# Fitting two helices to a DUF2529 protein

A glutamine sat in the middle of the binding site on a DUF2529 domain-containing protein from Alteribacter, hydrogen-bonded to both helices of a 63-residue minibinder. Every structure and binding outcome here was predicted, and none was measured.

Target sequence: MQKIFLTQLQGLVTKMNDTYEGAFEDGARLMAQSIVSGGRIGIYASGDMEGVVSQAIKGVDRLEGVVEISSTLDESFSEMDTVLLFSPSPNEAATCMLADQLRERGVSTVAVYTGEKRDDSPSLEDLADAAIDLGVTRGLIPGDDGRRKGQPRLLVALYAYYTLYFTVEEILEEHR

Starting binder: SRVLEAQRRMIEAFAEESAREIAEAAEAGADRVEEMRRDAEDSLRMLLGIEADSIELWRRRNQ

Structure prediction before any mutation:
Amino acid sequence: MQKIFLTQLQGLVTKMNDTYEGAFEDGARLMAQSIVSGGRIGIYASGDMEGVVSQAIKGVDRLEGVVEISSTLDESFSEMDTVLLFSPSPNEAATCMLADQLRERGVSTVAVYTGEKRDDSPSLEDLADAAIDLGVTRGLIPGDDGRRKGQPRLLVALYAYYTLYFTVEEILEEHR
Amino acid sequence: SRVLEAQRRMIEAFAEESAREIAEAAEAGADRVEEMRRDAEDSLRMLLGIEADSIELWRRRNQ
């Protein structure tokens, strides 16, 4: 089980990074410009992706000046700030409402989400300035009853966080 | 594109905020104002450099 899980996980993160290389670069450049501007990087996550917030705020590899935000947006966020949005659904109502409020204020957004997109409601793909789909739909380990185990959503989201983190560091170093 | 618009918006907001802060600091003294001007110029150079890389990538994607 563990070897199958690891192999499948590697395939997911490789596919995500290859498929969304441009979006990762675009998102990291927005984040880097906020840092250079003296702005903030806000982070919001819902569901099981809340584990990314813990890494971003308390981890060894945290972005300086990262602040956790709630679905009730602080009025001090402005055009010099960037907000990261992590959601287990591209159409989750609370996260899409926050993305729309941020867009109305001119705050830059980088969305990281997964799951099947619904066409009958707003989507983070359409609302965010840079959008990254993790490509995670189901657990990676087949079960005896046809149910699947090993939902890798949080692990892949943490990998996406690190892709952004290292890309920001590279951009800042390249431009001083 | 959407990212380029966001980058332009950030640069404009930074320039406007910097100018306002420098004007407010004018009563604080010439040494402080000169330091703020130098820091703003350094930041603007970095912001424009990052934007230039994004413009080049956009241009290559849309040939």

That glutamine, Gln33, shared a target helix with Asp26, Arg29, Leu30 and Val36. The binder's first helix also reached the target loops bearing Glu79, Met80, Gly106 and Asp129, while its second met target His175. Each trial mutated the reference, meaning the best binder so far.

## 1. Met10→Ile and Asp42→Glu

With Met10→Ile and Asp42→Glu, predicted binding fell sharply. In the first helix, Met10 had rested against target Leu30, Gln33, Ser34 and Met80, while Asp42, in the second, had no lasting contact. The variant could not be placed reliably, so neither mutation could be singled out.

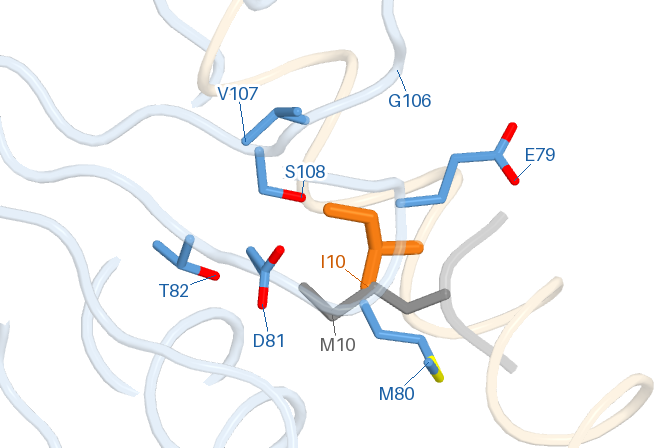
Met10→Ile overlaid on the reference pose, with the old side chain gray, the new one orange, and target residues including Glu79 and Met80 blue. The close-ups each come from a single predicted structure, whose polar contacts are dashed; the discussion ignores those that don't recur across predictions.

## 2. Arg2→His and Met10→Arg

Engineered into the reference, Arg2→His and Met10→Arg greatly loosened modelled binding. Arg2 had hydrogen-bonded to the target backbone at Asp126 and Ala128. Histidine may have been too short to do so, and arginine at position 10 brought charge to a partly oily patch, but no dependable pose emerged to check either idea.

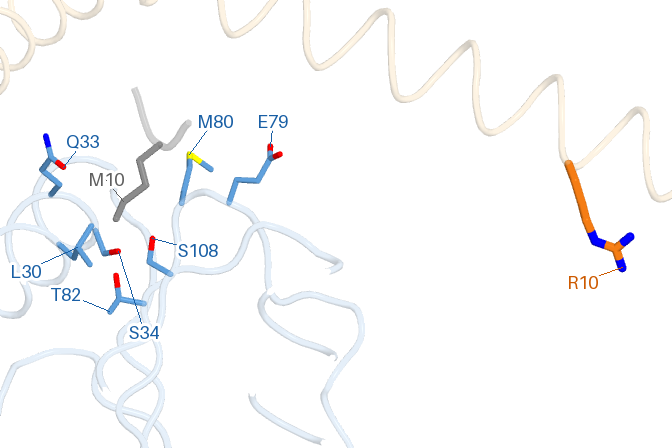
Met10→Arg overlaid on the reference pose, near target Leu30, Gln33 and Met80.

## 3. Ala6→Gly and Leu57→Thr

Set against the reference, the Ala6→Gly and Leu57→Thr variant was far inferior in predicted binding. Ala6 had only grazed target Leu30, Ser108 and Asp129, as Leu57 had Glu25 and Arg29. The new pose was uncertain. Both replacements favor helices less, so the cost may have been structural.

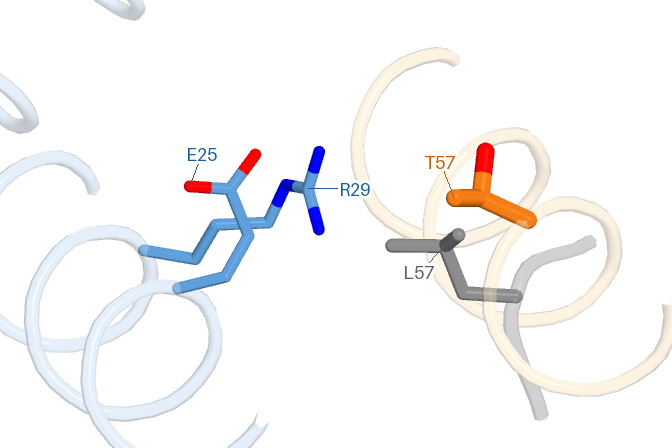
Leu57→Thr overlaid on the reference pose, beside target Glu25 and Arg29.

## 4. Met10→Phe and Met46→Arg

For Met10→Phe with Met46→Arg, the model returned severely impaired binding. Met46, in the second helix, had lain against target Val36 and His175. A charge there, or a rigid ring at position 10, may have fitted poorly, though no trustworthy pose showed which.

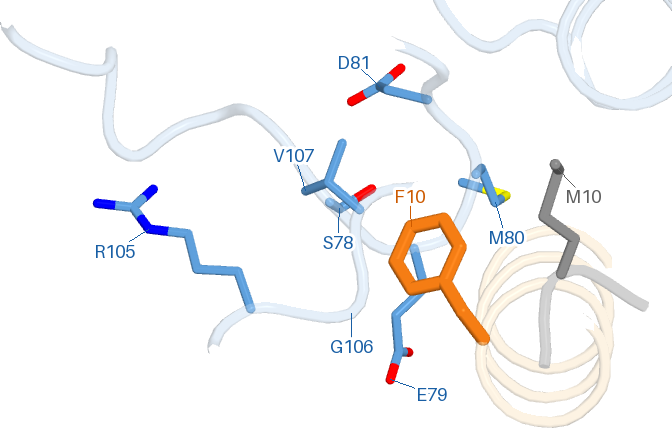
Met10→Phe overlaid on the reference pose, near target Glu79, Met80 and Gly106.

## 5. Phe14→Leu and Arg61→Gln

With Phe14→Leu and Arg61→Gln, expected binding dropped steeply. Phe14 had covered target Ser37 and Met80, and Arg61 had formed a salt bridge with target Asp26. Removing both ring and charge plausibly weakened separate parts of the interface, although the variant's placement was unresolved.

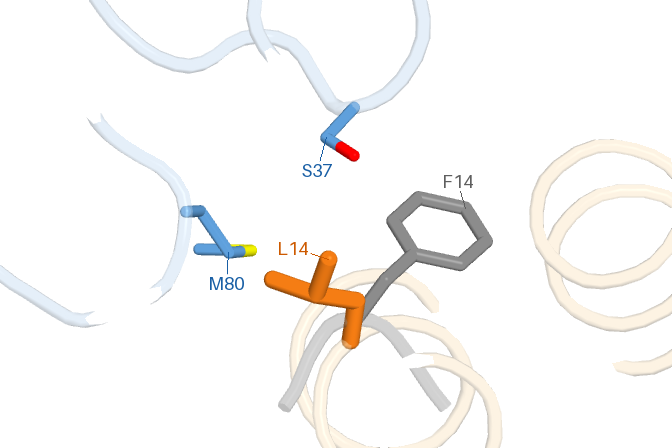
Phe14→Leu overlaid on the reference pose, beside target Ser37 and Met80.

## 6. Met10→Ile and Glu21→Arg

Built into the reference, Met10→Ile and Glu21→Arg greatly tightened predicted binding, and both were carried forward. Ile10 kept only target Gln33 among methionine's partners, while binder Ala6 settled against target Leu30. Position 21 had no stable contact before or after.

These contacts did not explain so large a gain. Arg21 may have suited the target's acidic surface from a distance. Since Ile10 also appeared in trial 1, the accompanying mutation evidently mattered.

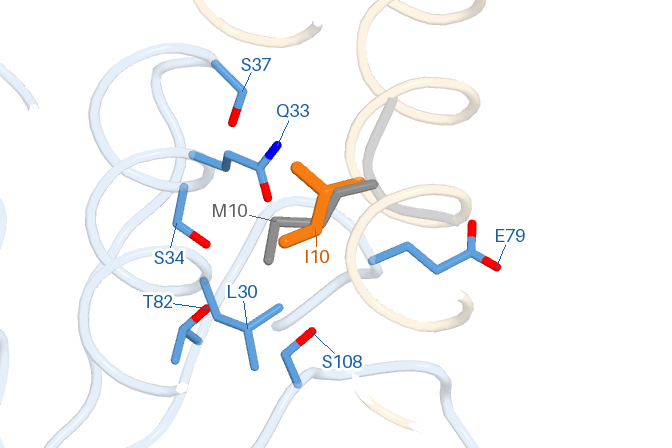
Met10→Ile among target Leu30, Gln33, Ser34 and Ser37.

## 7. Arg2→His and Leu47→Asn

Compared with the new reference, the Arg2→His and Leu47→Asn variant was predicted to bind far worse. Leu47 had pressed against target Gln33 and Val36, with a backbone hydrogen bond to Gln33. No reliable pose emerged. Asparagine may have spoiled that packing, but losing Arg2's hydrogen bonds was an equally plausible cause.

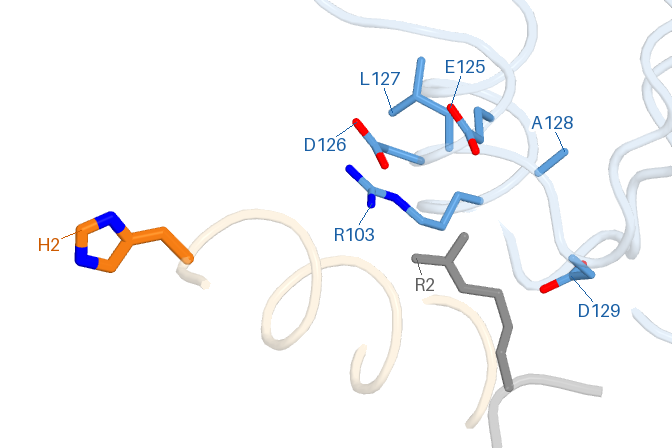
Arg2→His overlaid on the reference pose, near target Asp126, Ala128 and Asp129.

## 8. Arg32→Asn and Ser43→Arg

The model reported improved binding for Arg32→Asn with Ser43→Arg, and both joined the reference. Ser43 had merely brushed target Val36, whereas Arg43 lay against it and hydrogen-bonded to its backbone. Binder position 32, in a loop, made no steady contact either way. Arginine's longer reach was therefore the likelier explanation, though it was not tested alone.

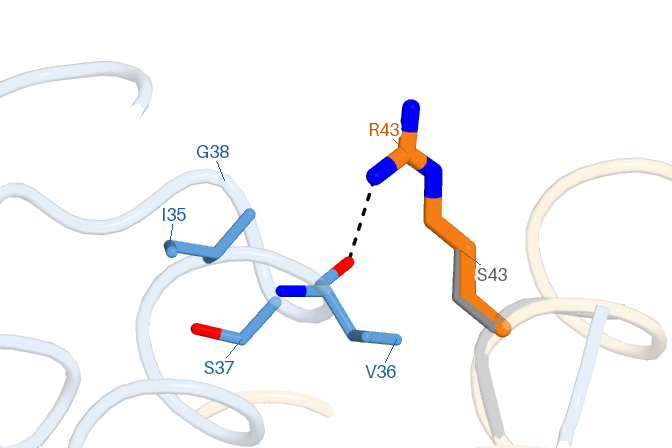
Ser43→Arg beside target Ile35, Val36, Ser37 and Gly38.

## 9. Arg9→Lys and Phe14→Leu

With Arg9→Lys and Phe14→Leu, computed binding went down. Lys9 lost arginine's hydrogen bond to the backbone of target Gly106. Leu14 kept target Ser37 but lost Met80, which binder Ala13 picked up. Preserving charge and oiliness was apparently not enough, suggesting that shape mattered too.

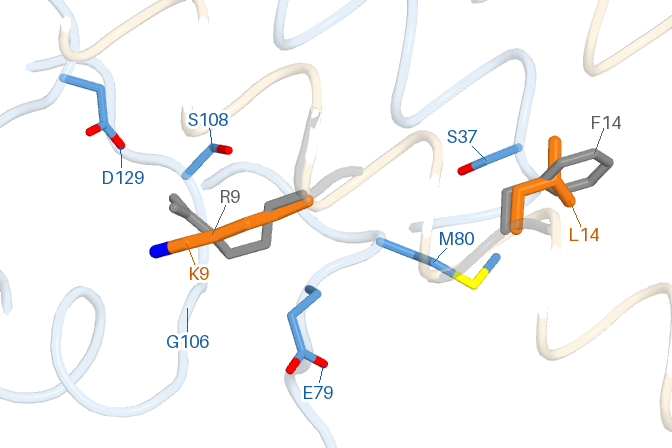
Arg9→Lys and Phe14→Leu, with target Ser37, Glu79, Met80 and Gly106.

## 10. Gln7→Asn and Ile50→Thr

Introduced into the reference, Gln7→Asn and Ile50→Thr loosened predicted binding. The shorter Asn7 lost its contact with target Leu30 and its hydrogen bond to Gln33. Ile50 had nestled among target Arg29, Ala32, Gln33, Ile171 and His175, while Thr50 packed only against His175. Its new hydrogen bond to Gln33 seemingly could not repay the combined losses.

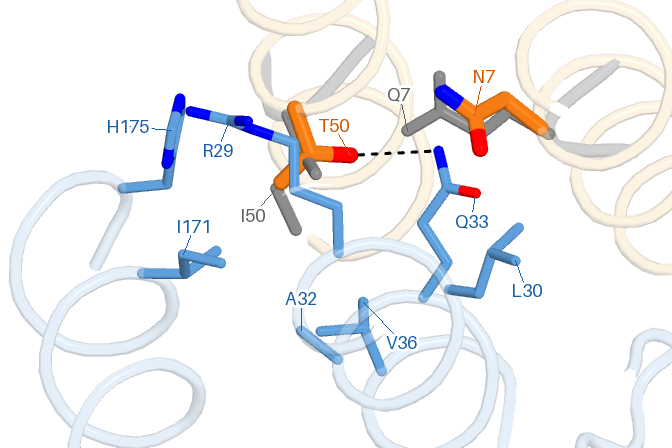
Gln7→Asn and Ile50→Thr, with target Leu30, Gln33, Ile171 and His175.

## 11. Arg9→Asn and Leu57→Met

Set against the reference, the Arg9→Asn and Leu57→Met variant was about equal in modelled binding and was not kept. Met57 leaned on target Glu25, as leucine did in the reference. Asn9 gave up the hydrogen bond to target Gly106, suggesting that this bond was dispensable and that Phe14→Leu may have mattered more in trial 9.

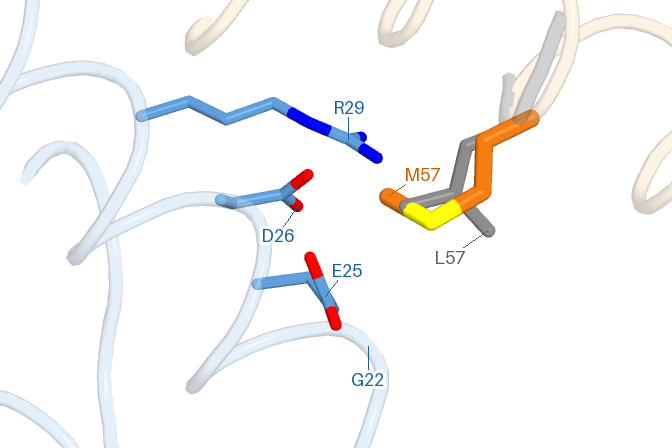
Leu57→Met near target Gly22, Glu25, Asp26 and Arg29.

## 12. Ile10→Asn and Arg61→Ser

For Ile10→Asn with Arg61→Ser, the model gave essentially unaltered binding, and the reference stood. Asn10 added hydrogen bonds to target Gln33 and Ser37. Ser61 lost the salt bridge to target Asp26 and a hydrogen bond to the Gly22 backbone. With packing also shifting elsewhere, gains and losses may have cancelled.

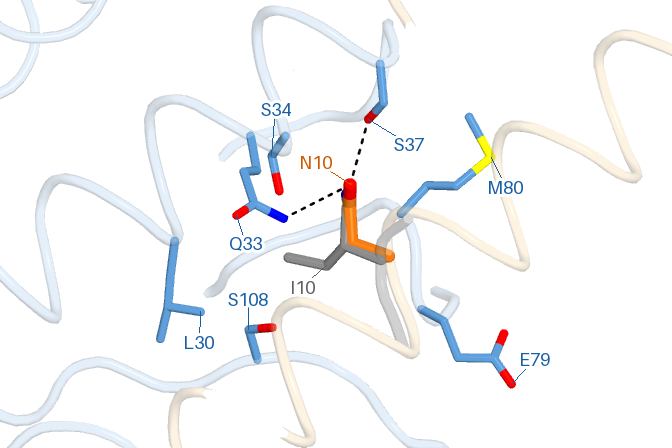
Ile10→Asn among target Leu30, Gln33, Ser34 and Ser37.

## 13. Arg2→Phe and Arg9→Tyr

With Arg2→Phe and Arg9→Tyr, predicted binding declined. Phe2 only skimmed target Asp126, Ala128 and Asp129, its ring unable to replace arginine's hydrogen bonds. Tyr9 left target Gly106 for Glu79. Because trial 11 had tolerated losing the Gly106 bond, position 2 was the stronger suspect.

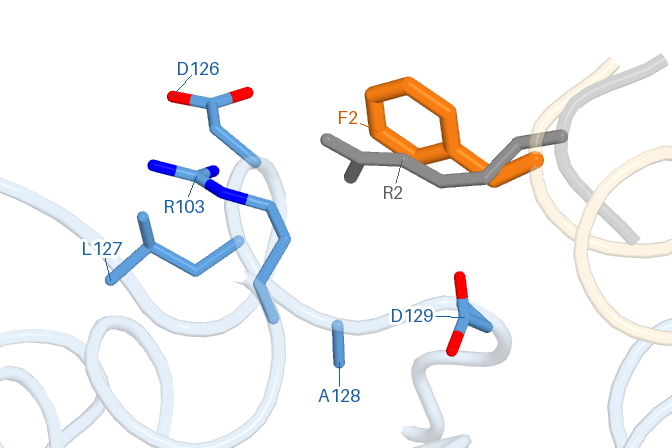
Arg2→Phe near target Asp126, Ala128 and Asp129.

## 14. Glu51→His and Asp53→Glu

Engineered into the reference, Glu51→His and Asp53→Glu roughly preserved expected binding and were not adopted. Position 51 stayed at the fringe of target Gln33. Glu53 retained the salt bridge to target Arg29 and the hydrogen bond to His175, still near the like-charged Glu174. Either acid seemed able to serve.

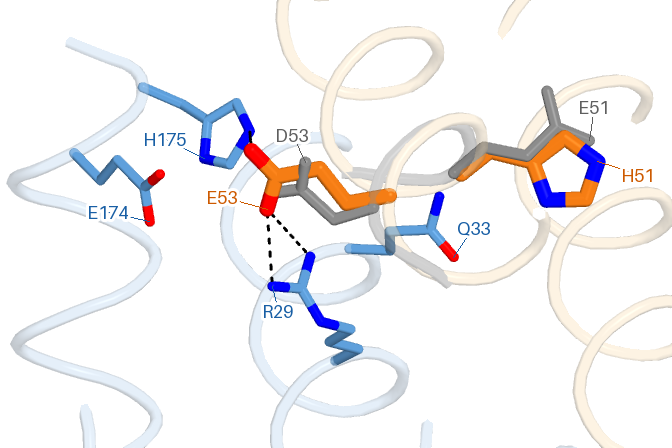
Glu51→His and Asp53→Glu, with target Arg29, Gln33, Glu174 and His175.

## 15. Ala13→Glu and Ser54→Arg

Beside the reference, the Ala13→Glu and Ser54→Arg variant was far inferior in computed binding. Ala13 had touched target Glu79, and Glu13 put a negative charge next to that acid. Arg54 gained a salt bridge to target Asp26, where serine had only grazed Arg29. Repulsion at position 13 probably outweighed the new bridge, though neither mutation was isolated.

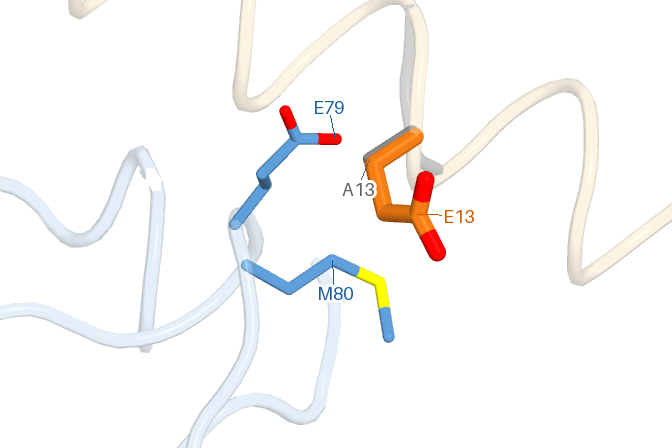
Ala13→Glu beside target Glu79 and Met80.

## 16. Arg43→Phe and Met46→Tyr

The model indicated greatly impaired binding for Arg43→Phe with Met46→Tyr. Phe43 lost the hydrogen bond to target Val36 and most of the contact. Tyr46 kept methionine's partners, reached target Arg176 and hydrogen-bonded to the Leu172 backbone, while binder Ile50 slipped off target Ala32. Losing Arg43 may have been decisive, in keeping with trial 8, but tyrosine's bulk could also have hurt.

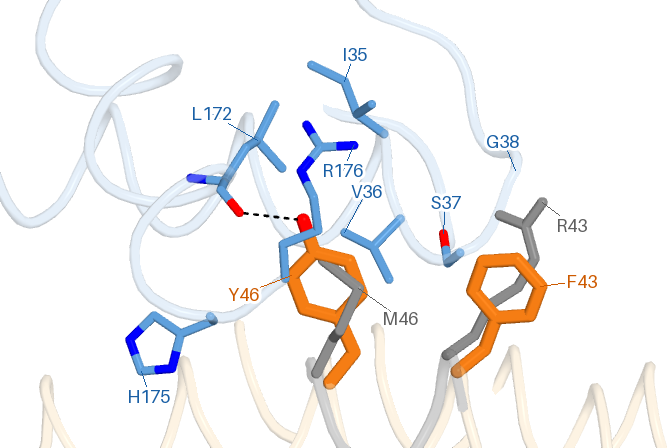
Arg43→Phe and Met46→Tyr, with target Val36, Leu172, His175 and Arg176.

## What this target wants from a binder

The best design came from trial 8. It carried Met10→Ile, Glu21→Arg, Arg32→Asn and Ser43→Arg, and was predicted to bind far better than the start, with a confidently modelled interface.

Final binder: SRVLEAQRRIIEAFAEESARRIAEAAEAGADNVEEMRRDAEDRLRMLLGIEADSIELWRRRNQ

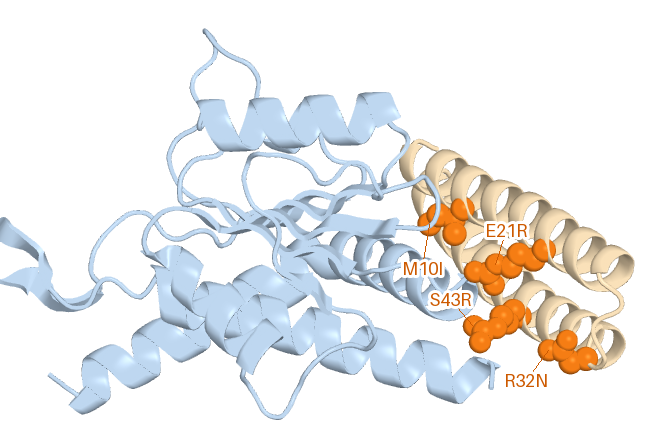
The final complex, with the target pale blue, the binder pale orange and the mutated side chains as orange spheres.

The predictions favored surrounding target Gln33 with a hydrogen-bonding Gln7 and hydrophobic Leu47 and Ile50, flanked by Met46 on target Val36 and aromatic Phe14 on target Met80. They also favored arginines at binder positions 2 and 43 to reach target backbone, and accepted either acid at 53, facing target Arg29. Binder position 10 accommodated isoleucine or asparagine, depending on the other mutations, while Arg21 accompanied the largest gain without a steady contact.

The predictions argued against an acid at binder position 13 beside target Glu79, rings replacing Arg2 or Arg43, small polar residues at 47 or 50, and weak helix formers at 6 and 57. Because every trial paired its mutations, each of these preferences remained an inference.